# Designing a minibinder against the helical face of a PIN-family toxin

A binder that lies across exposed helices has to cover their nonpolar side chains without stranding the charged ones in between. Here the site mixed leucine, isoleucine, proline and tryptophan with several acidic and a few basic residues. It belonged to the PIN-family toxin component of a toxin-antitoxin system from Chryseotalea sp. WA131a. All structures and binding effects described here were computed, and none was measured.

Target sequence: MMKRNFFVFDTNALISAFLVKNSTSDKAFRKAIERGALAISEAAITEFLEVLWRPKFDAYFTPEERIEIIKEVERYAVTFSASEHINASTDPDDNLFLELALAANADCIISGDPHLRTLHPFRGIPIYSASDFLRLF

Starting binder: MRRLLRRFADLDPRYQGLLEQFMEIFGNPRIFERFAPILERYRRRRRRRRRFRRRRRRRFRRRRRRRR

Modelled complex:
């Protein structure tokens, strides 16, 4: 298996990819899996599952659709085990993505979260919005 | 994992099938243990909404239930 590029999506960026067909987030996800693979960790997938099943998404996804989303993400993902503890963001939910990106030696993090975006670049790893990712890669 | 499946033994086949599909995707007991409570919370809120709506309609037609 040849995986030359690894991309980290924060949870909201990843869920957004499945909300609206042909959205900026959908296009970013498709480009990422065309150019390489998603990087995930146990912490990242656990947060993804927790958020995907919140009541606010009941209007958008059936349970069956949520399972299909999970299958799609897992299909294109490579799992990494983060060992370094990072305290770069005041939001602990953000630090798990920074830890993952370091473990994967990721090519970038895709996030719309201003807390993550202000850390760009993080130890040489770019943090892009979905639209910046589409423009620059 | 079988102990968690027994906890859901009275689920309708739809939710049992979803849980089985999830187990096949990851095959990791730790991730499965984190997902099972998520699905249970989802199931409870969907059953509560269905029972609440049905009880309200039947109560208004038959005057058997308290109002809120």

The 68-residue binder met the target with its second and third helices and the loop between them. Its L18, F22, I25 and F26 lay along target I45, L49, I67 and I70, while its F35, I38, L39 and Y42 gathered around target W53. Binder arginines paired with acids around the edge. Each step was compared with the parent sequence, meaning the best design up to that point, and all mutations were in the binder.

## Step 1: A36G + R45Y

Introducing A36G + R45Y was predicted to lower binding sharply, and no reliable complex emerged. Binder R45 had hydrogen-bonded to the backbone of target W53, rested on P55 and paired with D58, though it also sat near the target's positive R66. Tyrosine cannot form that salt bridge. Binder A36 had no steady contact, but glycine there may have loosened the third helix. Either mutation could have been responsible, and the parent sequence stayed.

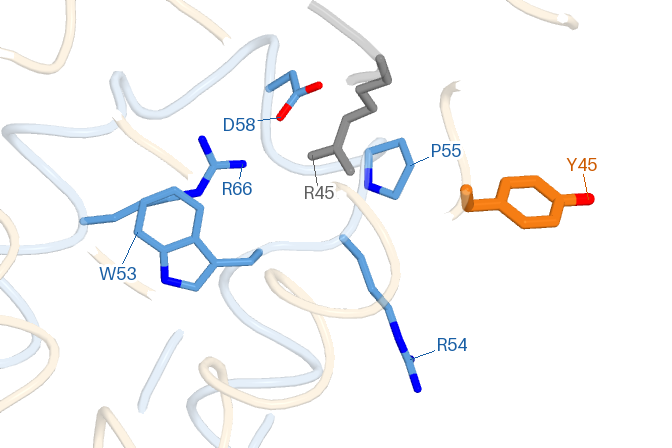
R45Y, laid onto the earlier design's pose near target W53, P55, D58 and R66, with the old side chain gray, the new one orange and target residues blue. Here and below, any dashes link polar atoms that lie close in one sampled model; a bond that most other predictions lack is treated as absent in the text.

## Step 2: R3E + A36G + R66F

The modelled interface after R3E + A36G + R66F was less stable, and the variant was dropped. Binder positions 3 and 36 stayed clear of the target. The new F66, in the binder's tail, settled against target E68 and E72 as the pose shifted, but acidic side chains offer a phenyl ring little. A36G had now appeared in two losses, which suggested a cost to the helix without proving one.

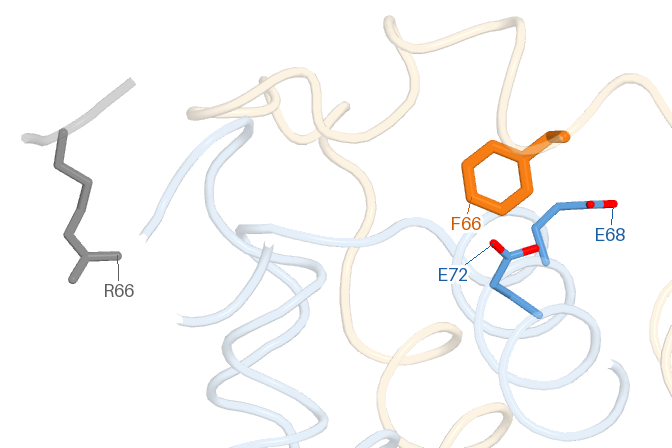
R66F near target E68 and E72, with the old binder laid onto the new pose.

## Step 3: F26I + Y42R

For F26I + Y42R, the predicted consequence was a large loss, with no dependable placement of the binder. Binder F26 had bridged target I45, I70 and E74, and binder Y42 had lain against W53 and P63. Isoleucine has less reach than phenylalanine, and arginine puts a charge where a ring had covered nonpolar surface. Both ends of the interface probably suffered, and neither mutation was kept.

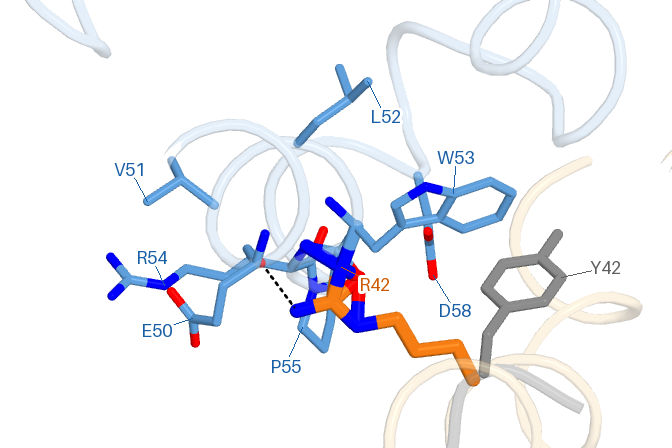
Y42R and the target stretch from E50 to P55, together with D58.

## Step 4: R30Q + Y42D

R30Q + Y42D was expected to weaken binding and was set aside. Binder Q30 only grazed target E42, where arginine had made a salt bridge. Binder D42 still touched W53, but lost P63 and brought its negative charge near target D58. Binder R46 picked up P63, at the price of approaching target R66, while binder I25 left I70 and R45 lost its backbone hydrogen bond. A lost ion pair and new repulsions were a plausible explanation.

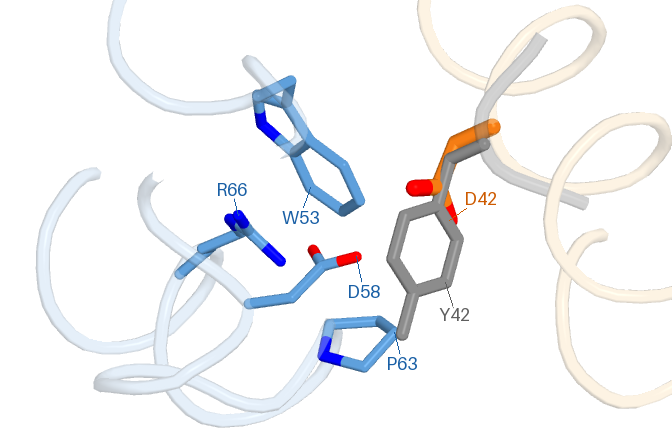
Y42D among target W53, D58, P63 and R66.

## Step 5: R34K + R43D

The computed interface after R34K + R43D was more stable, and this variant became the parent sequence. Binder K34 lay on target T46 just as arginine had, and position 43 made no steady contact before or after. Elsewhere, binder Y15 gained target P63 and I25 lost I70. These small changes did not clearly explain the gain. An aspartate may have eased repulsion within the arginine-rich third helix, but the two mutations were never separated.

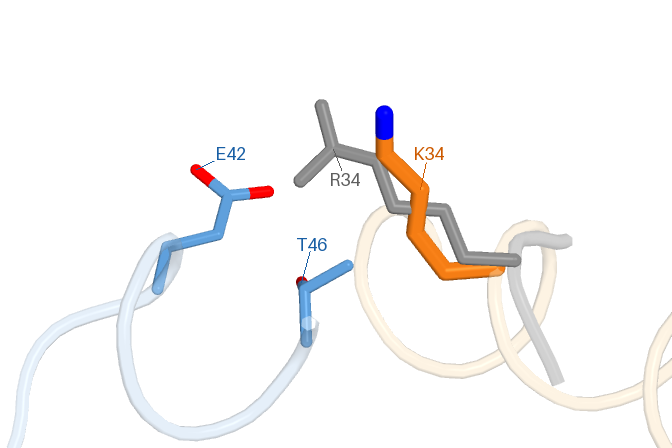
R34K beside target E42 and T46.

## Step 6: F35M + R64K

The prediction for F35M + R64K was a loss in complex formation, so the parent sequence stood. Binder F35 had by now been spanning target L49, W53 and I67, and methionine kept L49 and W53 but missed I67. The pose shifted, loosening the packing of binder R14 on P63 and R30 on E42. Since binder position 64 stayed off the target, the likelier cause was trading a broad, rigid ring for a flexible chain in the middle of the site.

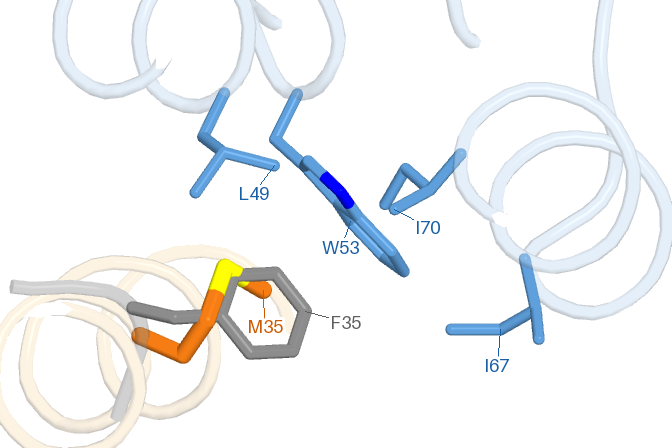
F35M with target L49, W53, I67 and I70.

## Step 7: L18V + R59A

Introducing L18V + R59A lowered predicted binding, and the pair was discarded. Binder L18 had touched target P63, E64 and I67, whereas the shorter valine reached only I67. Binder R14 also came off P63, and F35 off I67. Position 59 had no steady contact in either form, so the loss probably traced to valine, which fills less space and is less comfortable in a helix.

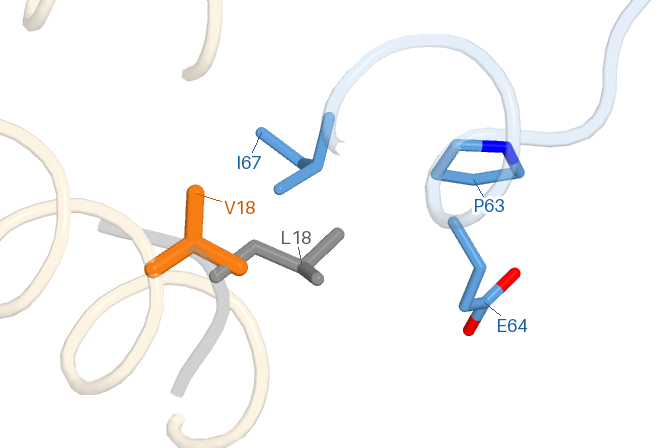
L18V facing target P63, E64 and I67.

## Step 8: Q21L + K34D

After Q21L + K34D, the modelled interface was far less stable, with no trustworthy pose, and the variant went no further. Binder Q21 had rested on target I67, close to K71, and leucine removed its capacity for hydrogen bonding. Binder K34 had rested on T46, which lies between target E42 and E50 along one helix. Aspartate would face like charges there, a reasonable but unconfirmed cause.

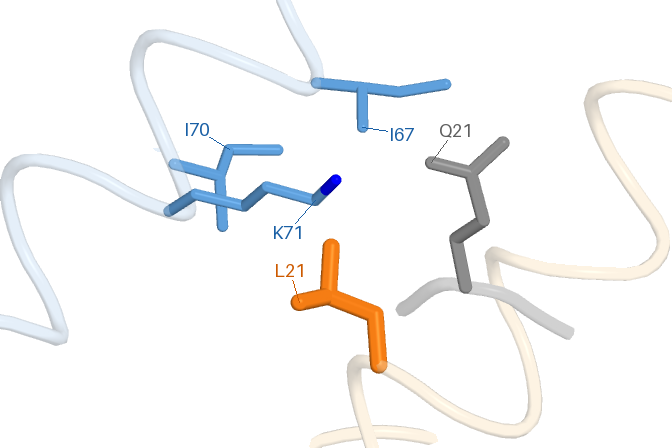
Q21L near target I67, I70 and K71.

## Step 9: R46H + R51F

R46H + R51F brought a predicted gain in complex formation, and both mutations entered the parent sequence. Binder R46 had lacked a steady partner, but H46 hydrogen-bonded to target D58. A compact imidazole can present a donor with less loss of freedom than a long arginine. That bond was the most visible explanation, although F51, which stayed away from the target, might have helped through the binder's own structure.

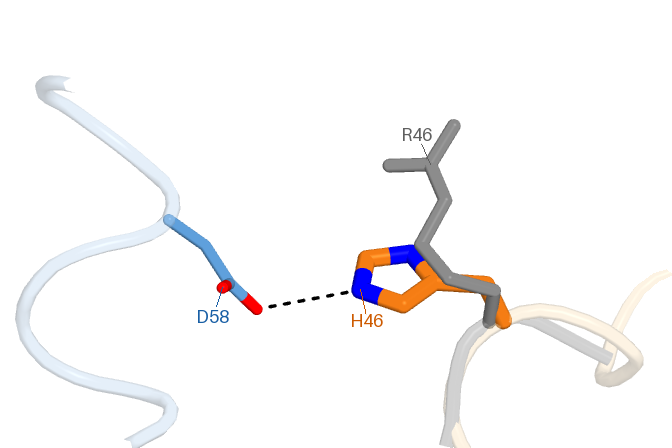
R46H and target D58.

## Step 10: Q21M + R66F

Introducing Q21M + R66F was predicted to reduce binding, and neither was retained. Binder Q21 had sat against target I67, whereas methionine only brushed I67 and K71. Binder F66 made only a glancing contact with E72. The pose moved, and binder I31 gained target E42 without making up the difference. Both nonpolar replacements of Q21 had come in losing variants, as had both appearances of R66F, so the blame could not be divided.

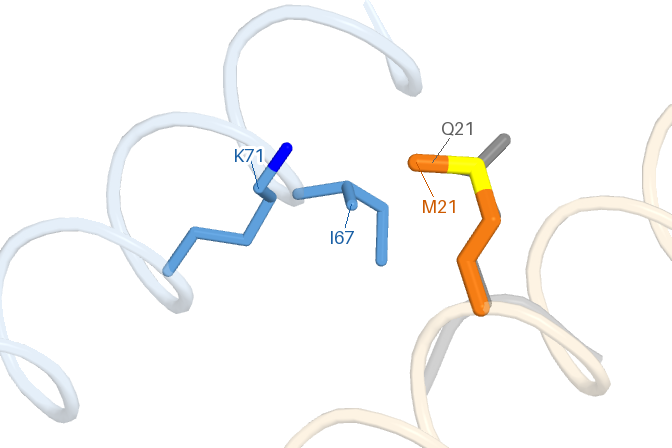
Q21M beside target I67 and K71.

## Step 11: Y15I + F26L + R41H

The interface after Y15I + F26L + R41H was predicted to be less stable, leaving the parent sequence in place. Each mutation gave something up. Binder I15 no longer reached target P63, L26 kept E74 but lost I45 and I70, and H41 failed to replace the salt bridge to E50. Histidine is shorter than arginine and mostly neutral. As in step 3, an aliphatic residue seemed a poor substitute for the ring at position 26.

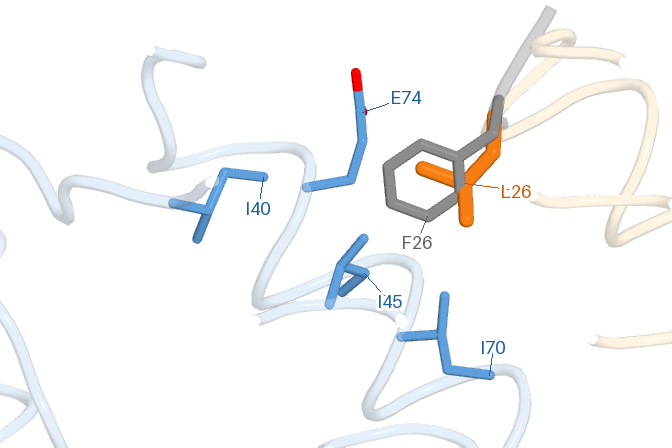
F26L with target I40, I45, I70 and E74.

## Step 12: Y15E + F22Y + R30K

For Y15E + F22Y + R30K, the calculations gave a large loss and no convincing complex, so all were rejected. Binder F22 had nestled against target L49 and I70, where an added hydroxyl might find neither room nor a partner. Glutamate at binder position 15 replaced a ring on P63 with a charge near target E64. Lysine could in principle have preserved the pairing of binder R30 with E42, but without a pose these remained inferences.

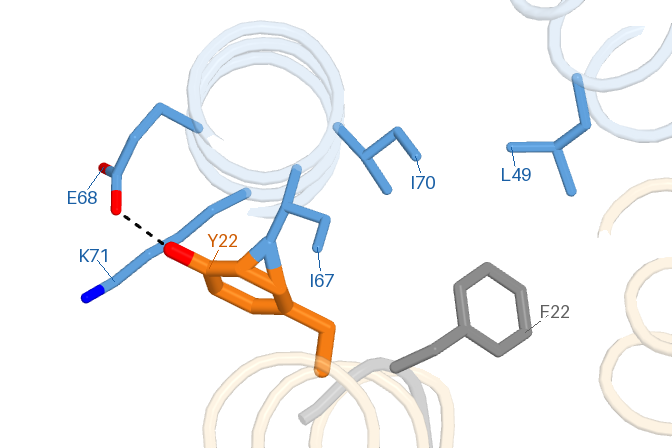
F22Y among target L49, I67, E68, I70 and K71.

## Step 13: I25E + F26S

Introducing I25E + F26S cut predicted binding steeply, and the parent sequence was kept. Binder I25 and F26 had together covered target I45, I70, K71 and E74. In their place, E25 made a salt bridge with K71 and S26 a hydrogen bond with E74. Binder F35 gained I70 and R45 moved away from target R66, but L18 lost P63 and F22 lost L49. Polar bonds that compete with water apparently could not repay the lost nonpolar burial.

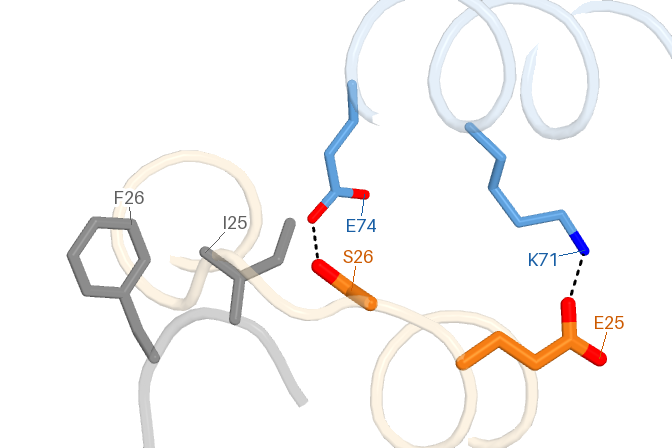
I25E + F26S near target K71 and E74, with the old binder laid onto the new pose.

## Step 14: R14K + F22M

The computed interface after R14K + F22M was much less stable, and the variant was abandoned. Binder K14 kept the salt bridge to target E64 but no longer lay on P63. Binder M22 retained L49 and I70 and even added I67, while the pose shifted and L18 lost E64. The contacts alone did not account for so large a drop. The exact shape of phenylalanine may have mattered for seating the second helix.

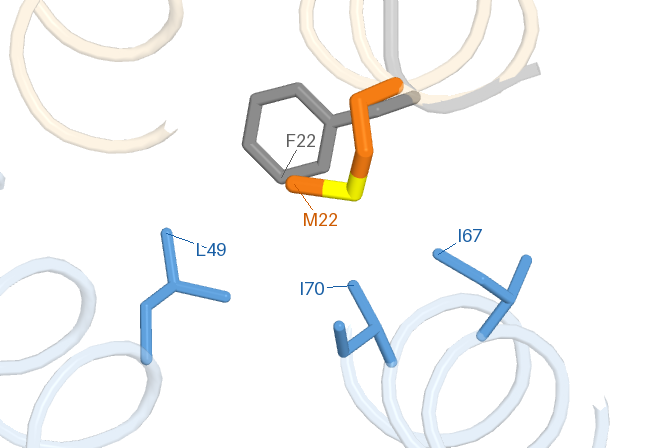
F22M against target L49, I67 and I70.

## Step 15: M23A + R45Y + R59D

M23A + R45Y + R59D gave a predicted gain, and the variant became the parent sequence. Binder positions 23 and 59 had no steady contacts before or after. Binder Y45 stayed on target P55, giving up the backbone hydrogen bond to W53 and the salt bridge to D58, but also shedding the repulsion from target R66. Binder Y42 now lay against D58 and hydrogen-bonded to it.

R45Y had also been part of the large loss in step 1, so its effect evidently depended on its company. This time binder A36 was intact and H46 was available to engage D58. That cast more suspicion on A36G, though it did not establish that tyrosine alone produced the gain.

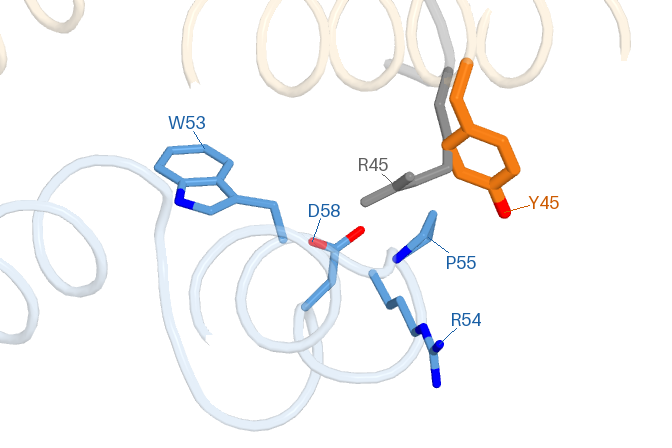
R45Y beside target W53, R54, P55 and D58.

## Step 16: L5F + R7K + N28E

Introducing L5F + R7K + N28E weakened predicted binding, and the mutations were not kept. Binder positions 5 and 7, in the first helix, never held a steady contact. Binder N28 had lightly touched target E42, and glutamate lost that contact as the pose shifted. Repulsion between the two acids was possible, but the contacts offered little explanation.

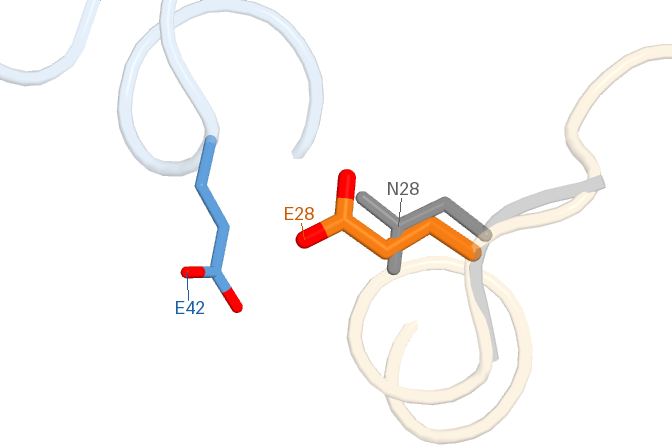
N28E near target E42.

## The final design

The best design came from step 15 and carried M23A + R34K + R43D + R45Y + R46H + R51F + R59D. It was predicted to bind far better than the start, with a confidently modelled interface.

Final binder: MRRLLRRFADLDPRYQGLLEQFAEIFGNPRIFEKFAPILERYDRYHRRRRFFRRRRRRDFRRRRRRRR

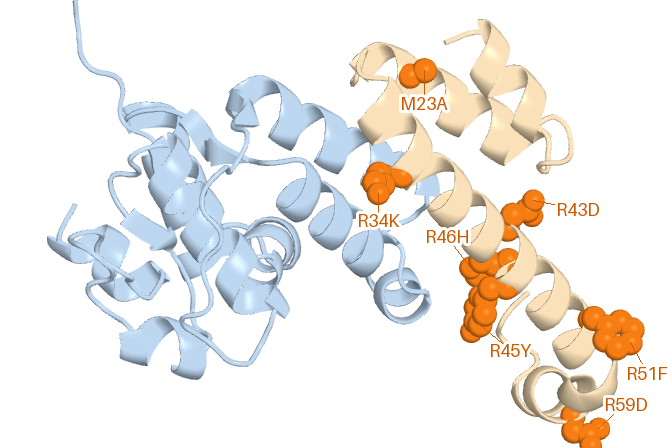
The whole final complex, with the target pale blue, the binder pale orange and side chains that differ from the start as orange spheres.

## What this target wants from a binder

The predictions favored large nonpolar side chains over target I45, L49, W53, I67 and I70. In the binder, that meant phenylalanines at 22, 26 and 35, supported by L18, I25, I31, I38 and L39. Tyrosines at binder positions 15 and 42 covered target P63, and another at 45 covered P55.

Around the edge, the models favored binder R14, R30 and R41 opposite target E64, E42 and E50, with Q21 on I67 and K34 on T46. Target D58 was served by hydrogen bonds from binder Y42 and H46 and a salt bridge from R49. Every improvement replaced at least one arginine that had no steady target contact, although some losing variants did too.

The predictions disfavored shrinking the central side chains or making them polar, placing acids near the target's acids, and putting glycine in the third helix. Since mutations always came in groups, these preferences were inferred from combinations, and new contacts did not reliably mean stronger predicted binding.